# Swapping side chains on a minibinder for transmembrane protein 256 homolog

Our target was the transmembrane protein 256 homolog from Multicrustacea.

Target sequence: MVGDSYNWLWNNPVTREVARCPKVVGDLLHWGYSKGSGQEVVTKVVEVVPTDMINIPSYARWFVRLAGVSGASAVALGAYGAHVFYRREYPEELKQVYETANRYHFLHTLALLGVPLCRRPRVAGSLIVAGTAIFCGTCYYYALTGSKNVRQYTPYGGMLLIIGWLAMIL

Starting minibinder: NKKKRKKFLKKQLEQQTEEATALLRVLSILAPRAGEEGRRIMLAASIYVIAQQAFLAEAVFDD

A model of the two together, with the target as the first chain:
């Protein structure tokens, strides 16, 4: 068990992508180190970087805060799925709907963290928030209650997510 | 069935890993262009993805 978790962490493609970014690793070290009052003026070692910088507007920080709330709920609902919901004697359809909801919830939370970096953060962020809430919310409701009362709204959530992704590139 | 459930969870872990890797790759290219705010976003995204995968992997290997 422990060996399997260790091998998974080292062979995980996500860990390799994080390791490729030495600035992220450096920030982690500085964060932990700065608690010890290391007050060096750090002239950051600068790779050759294009001069076209992305300006993050102040309102886009609200999308990061929403992503934090959404992310916490996505992890909690994922843990509930893995330890409780998938173990029960439910129809496979409900388990698949729950899994899809949780996977979209996780993915679009991650996308929401990236919204401040796009050209139209207000438009893309609003669409992704609304689309995630409607799509994932109606799917979770169906999976957890068995009731199809709100299933008619799921496609509208999906449309908002599609439009939100398009807004991110435009 | 425990075996069927673990296979289902393992597939979920693999799908999320592929999707998260693609998004983190895009973020790693874009985030440095936003200075300190970009680094904070990249850090938050990295922690979030690792935490989610750790919880899901625990379920796959624990029971």
């Amino acid at each position: 068990m422990v060996g399997d978790s260790y091998n998974w962490l080292w062979n995980n493609p996500v860990t390799r992508e994080v390791a490729r970014c030495p600035k992220v690793v450096g920030d982690l070290l500085h964060w932990g180190y700065s608690k010890g009052s290391g007050q060096e003026v750090v002239t950051k070692v600068v790779e050759v970087v294009p001069t076209d910088m992305i300006n993050i507007p102040s309102y886009a920080r609200w999308f990061v805060r929403l992503a934090g709330v959404s992310g916490a709920s996505a992890v909690a609902l994922g843990a509930y799925g893995a330890h409780v919901f998938y173990r029960r004697e439910y129809p496979e359809e409900l388990k698949q709907v729950y899994e899809t909801a949780n996977r979209y919830h996780f993915l679009h939370t991650l996308a929401l963290l990236g919204v401040p970096l796009c050209r139209r953060p207000r438009v893309a962020g609003s669409l992704i928030v609304a689309g995630t809430a409607i799509f994932c919310g109606t799917c979770y409701y169906y999976a957890l209650t068995g009731s199809k009362n709100v299933r008619q709204y799921t496609p509208y959530g999906g449309m908002l997510l599609i439009i939100g992704w398009l807004a991110m590139i435009l | 069935n425990k075996k069927k459930r673990k296979k289902f969870l393992k597939k979920q872990l693999e799908q999320q890993t592929e999707e998260a890797t693609a998004l983190l790759r895009v973020l790693s290219i874009l985030a440095p262009r936003a200075g300190e705010e970009g680094r904070r976003i990249m850090l938050a995204a990295s922690i979030y993805v690792i935490a989610q995968q750790a919880f899901l992997a625990e379920a796959v290997f624990d029971d």

Every structure and binding change here came from a computational prediction, and none was measured.

## A34→Y and E37→D

Let's begin with binder A34, which lay against target I54 and I56, and binder E37, which touched target I56 and formed a salt bridge with target R61. With both swaps, engagement was predicted to be impaired.

Y34 reached target L117 and D37 kept the salt bridge, but binder R33 stopped packing against target I54. Perhaps the ring crowded its neighbor, though the shorter acid could also have mattered. The starting design remained the parent, our best design so far.

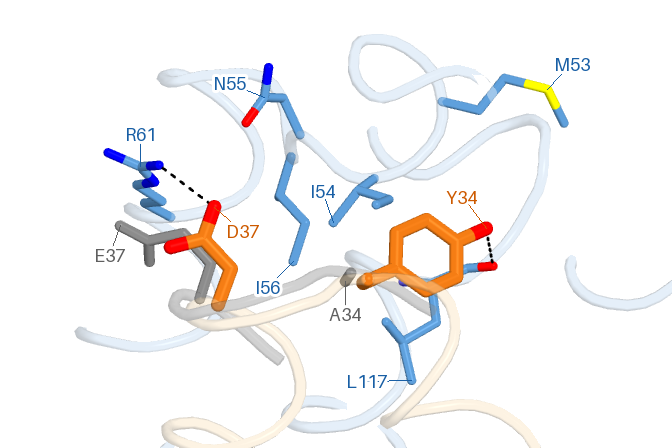
A34→Y and E37→D near target I54, I56, R61 and L117, with old side chains gray, new ones orange and target residues blue. In every panel, a dashed line is a polar contact in that particular model; a bond that most other predictions lack is treated as absent in the text.

## L9→K and A44→S

Binder L9 rested on target A82 and Y86, while binder A44 grazed target L113. This pair was worth a look, because it sharply weakened predicted binding.

The candidate could not be placed reliably, so we had no new contacts to read. A charge at a hydrophobic contact was a plausible cause, but the serine could have contributed.

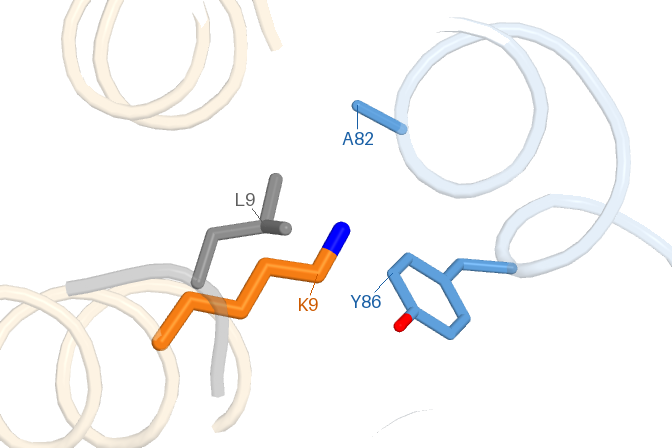
L9→K beside target A82 and Y86.

## L24→P

Binder L24, in the first helix, only brushed target V14. Proline here appeared severely detrimental to modelled binding.

No dependable complex emerged. Proline lacks the backbone hydrogen that a helix uses for bonding, so it probably disrupted the structure supporting other contacts.

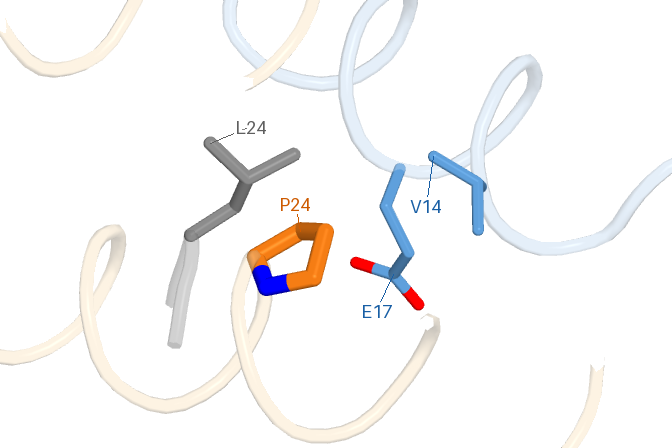
L24→P near target V14 and E17.

## F8→Y

Now consider adding just a hydroxyl to binder F8, which sat against target Y86 and E99. Once the binder took on tyrosine, its expected engagement fell.

Y8 kept target E99 but exchanged Y86 for Q96, and binder L9 lost target A82. The more polar ring may have settled differently and disturbed nearby packing.

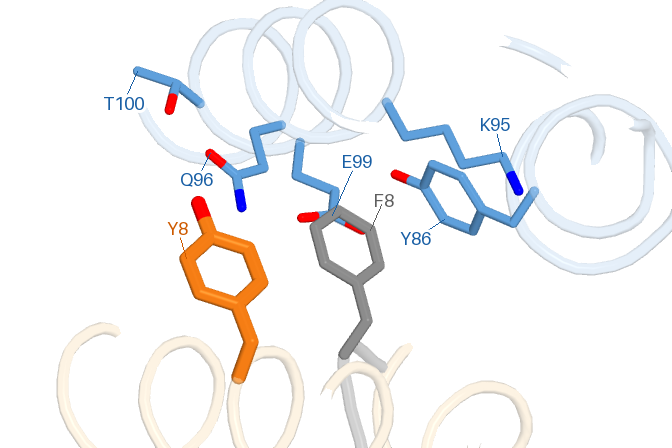
F8→Y among target Y86, K95, Q96 and E99.

## A34→Y and D63→Q

This candidate changed binder A34, against target I54 and I56, and the terminal D63, which had no consistent partner. The combination deserved attention because predicted binding dropped steeply.

There was no trustworthy pose to explain why. Bulk at 34 was again a suspect, although removing a charge from the tail might have added to the damage.

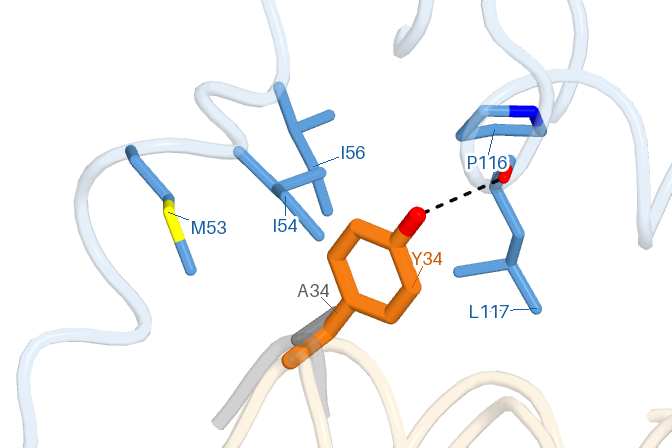
A34→Y near target I54, I56 and L117.

## Q53→R and A54→G

In the second helix, binder Q53 hydrogen-bonded to target N12, and binder A54 lightly touched target W8. These swaps appeared harmful to computed binding.

Neither new residue held a steady contact, and binder L13 lost target W8. Arginine may have fitted poorly, or glycine may have loosened the helix.

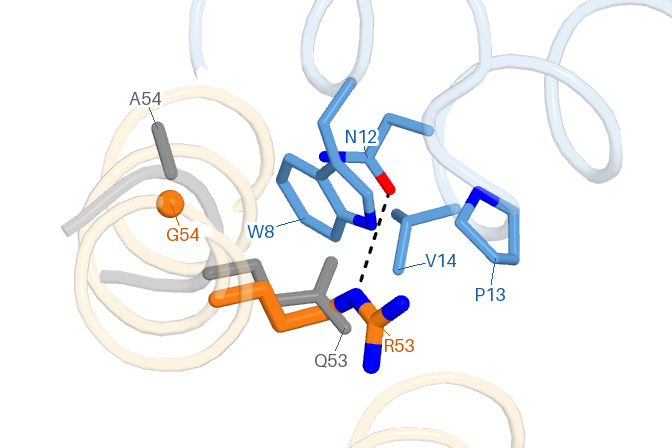
Q53→R and A54→G near target W8, N12, P13 and V14.

## A34→F

Here binder A34, the neighbor of target I54 and I56, changed alone. With phenylalanine in place, the binder was predicted to engage less well.

F34 added target L117, but binder R33 lost both its packing and its backbone hydrogen bond with target I54. Together with the tyrosine candidates, this suggested that a ring here cost more than its extra contact repaid.

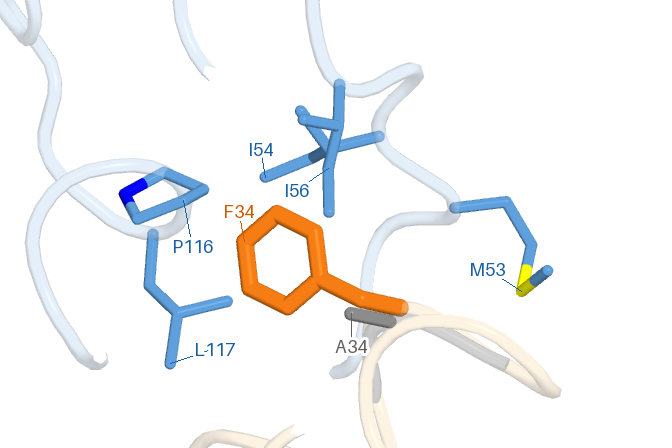
A34→F beside target I54, I56 and L117.

## A20→I and A31→V

Next came two alanines in the binder's first helix: A20 lay against target F106, and A31 skimmed target L117. Enlarging them was instructive, because modelled binding became far weaker.

The candidate had no reliable placement. These branched side chains may have been too bulky, and both favor helices less than alanine does, but we couldn't separate their effects.

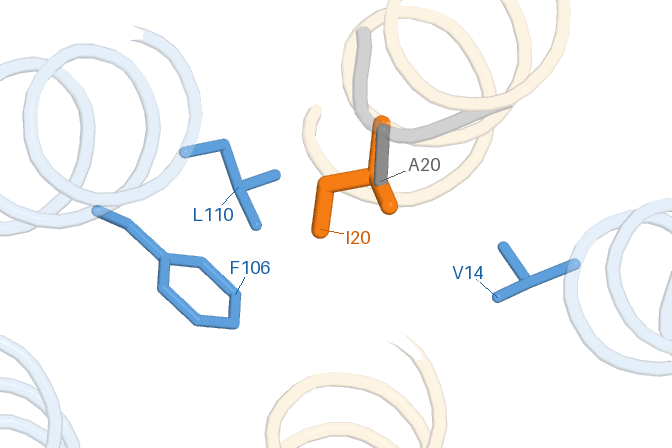
A20→I near target V14, F106 and L110.

## L30→Q and Y48→L

Binder L30 made glancing contact with target I54 and L117. Binder Y48, in the second helix, pressed against target G71, V75, F106, T109 and L110. The pair appeared beneficial to predicted binding, and this candidate became the parent.

Q30 only grazed target L117, and L48 kept target G71 and F106. Binder I41 and A44 now packed against target L113, and binder R33 hydrogen-bonded to the backbone of target D52, although some first-helix contacts disappeared. A smaller residue at 48 may have let the second helix settle closer, but neither swap was tested alone.

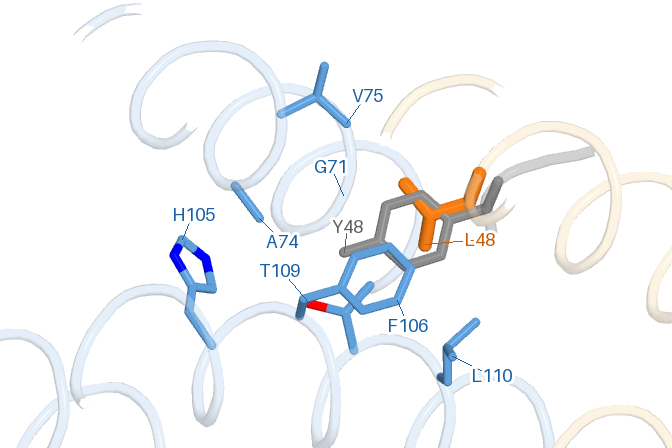
Y48→L among target G71, V75, F106, T109 and L110.

## S28→R

Binder S28, in the first helix, had no regular partner on the target. When the binder took on arginine, its predicted engagement was enhanced, and R28 was carried forward.

R28 formed a salt bridge with target E17 and lay against target R20, despite their like charges. Binder T21, R39 and M42 also gained contacts. The long side chain probably helped by reaching an acid that serine could not.

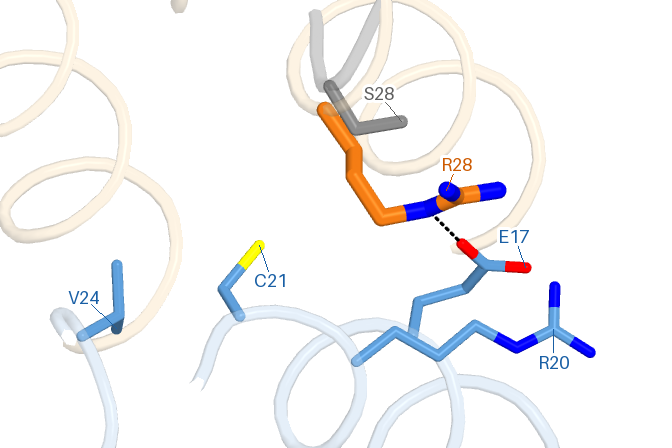
S28→R near target E17, R20, C21 and V24.

## Q53→R and D62→E

In this parent, binder Q53 touched target V14, and binder D62, in the tail, hydrogen-bonded to target S5. These swaps merited a look, because they reduced computed binding.

E62 found a salt bridge with target R87, but R53 again had no stable partner. The binder shifted, and its first helix lost contacts with target W8 and P13. The new bridge apparently could not make up for that.

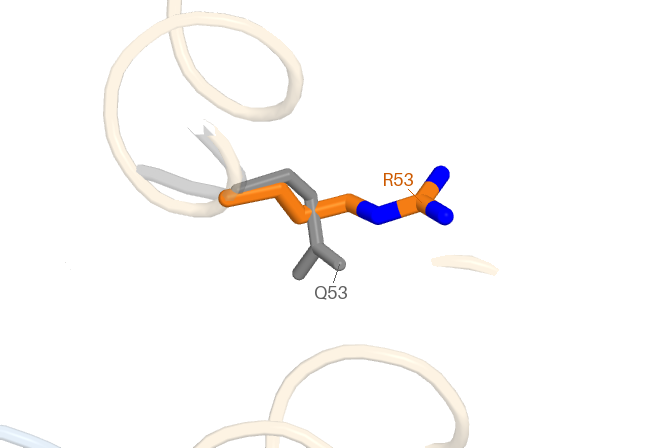
Q53→R, with the old binder laid onto the new pose and no target residue close enough to draw.

## L23→V and A45→V

Binder L23 nestled against target L107 and L110, while binder A45 just reached target L110 and L113. The two valines appeared highly detrimental to predicted binding.

V23 lost target L107, V45 pressed on target L113, and binder I41 and F55 lost target V64 and G78, respectively. Shortening one side chain may have left a gap, while enlarging the other may have wedged the second helix away.

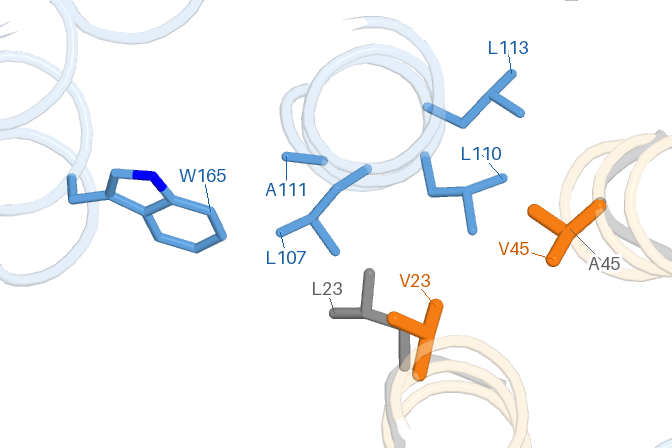
L23→V and A45→V near target L107, L110, L113 and W165.

## L48→R

Back to binder L48, which sat on target G71 and F106. With arginine there, engagement was expected to be greatly impaired.

R48 touched target L113 instead of those partners. Because this swap came alone, we could assign the loss to it. The likely cost was burying a charge in a largely nonpolar site.

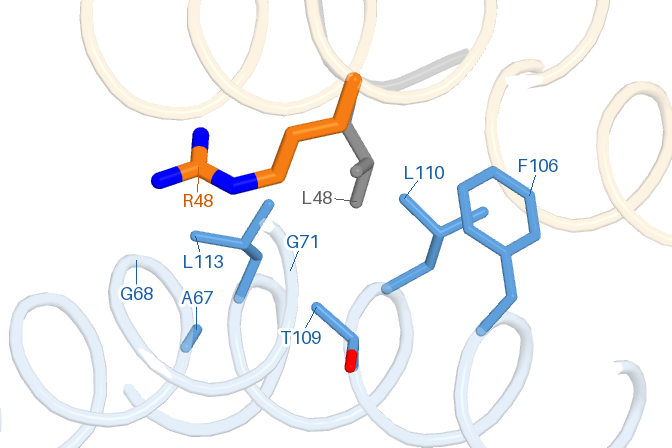
L48→R among target G68, G71, F106 and L113.

## Q12→M and S46→F

Binder Q12 leaned on target E99, and binder S46 on target V18. This pair was worth examining, because it left predicted binding about the same.

M12 added target Y86, and F46 added target E17, C21 and V24, but binder R5 and F55 each lost packing. The gains and losses may have cancelled, and neither swap was kept.

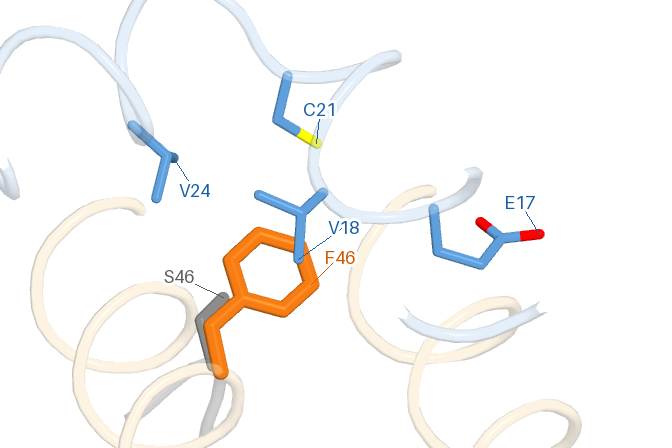
S46→F beside target E17, V18, C21 and V24.

## R28→L

Recall that binder R28 paired with target E17 and rested against target R20. Leucine here appeared unfavorable for modelled binding.

L28 merely brushed target V24, and the salt bridge was gone. Since serine and leucine both fared worse than arginine, charge and reach seemed to be what this position rewarded.

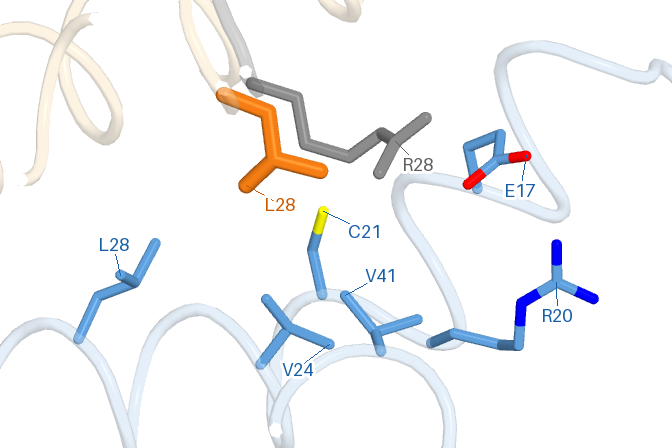
R28→L near target E17, R20 and V24.

## L23→M and L48→M

Binder L23 contacted target L107 and L110, and binder L48 contacted target G71 and F106. With methionine at both positions, engagement was predicted to improve, and both swaps were kept.

The old partners stayed, while M23 added target A111 and W165, and M48 added target G68, T109 and L113. Long, flexible and nonpolar, methionine probably followed these surfaces more closely, though we couldn't divide the credit between the swaps.

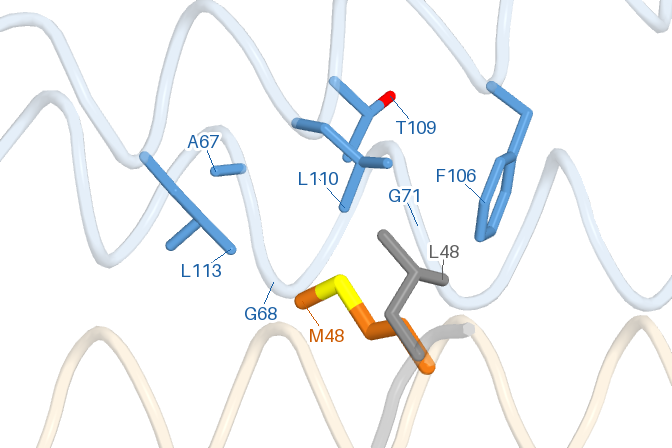
L48→M among target G68, G71, F106, T109 and L113.

## The design with L23→M, S28→R, L30→Q and Y48→M

That last candidate was the best overall. Its predicted binding was far better than the starting design's, and its interface was modelled with confidence.

Final sequence: NKKKRKKFLKKQLEQQTEEATAMLRVLRIQAPRAGEEGRRIMLAASIMVIAQQAFLAEAVFDD

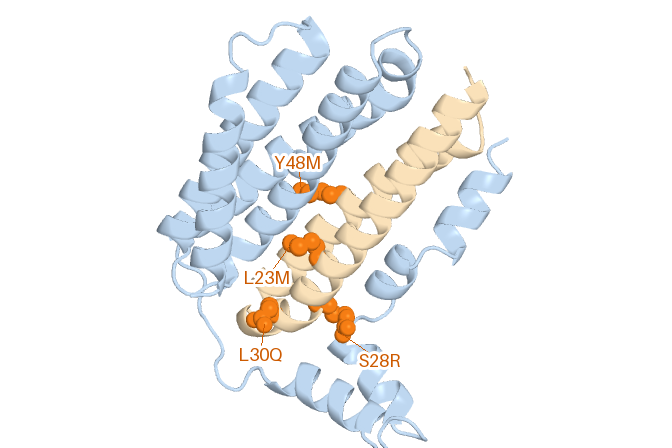
The whole final complex, with the target pale blue, the binder pale orange and side chains that differ from the start as orange spheres.

So what did this target want? The predictions favored flexible, nonpolar side chains at binder 23 and 48, facing the target surface around G71, F106, L107, L110 and L113, with paired methionines doing best. They also favored a long, positive side chain at binder 28, within reach of target E17. Glutamine at binder 30 was compatible, though its own contribution stayed unknown.

Around those positions, the favored design kept binder F8 and L9 against target Y86, salt bridges from binder E19 and E37 to target R103 and R61, and a small A34 beside the backbone bond between binder R33 and target I54.

On the binder, the predictions argued against proline at 24, arginine at 48, leucine at 28, tyrosine at 8 and an aromatic ring at 34. With less certainty, because the swaps came in pairs, they also discouraged lysine at 9, valine at 23, arginine at 53, and branched replacements for the alanines at 20, 31 and 45.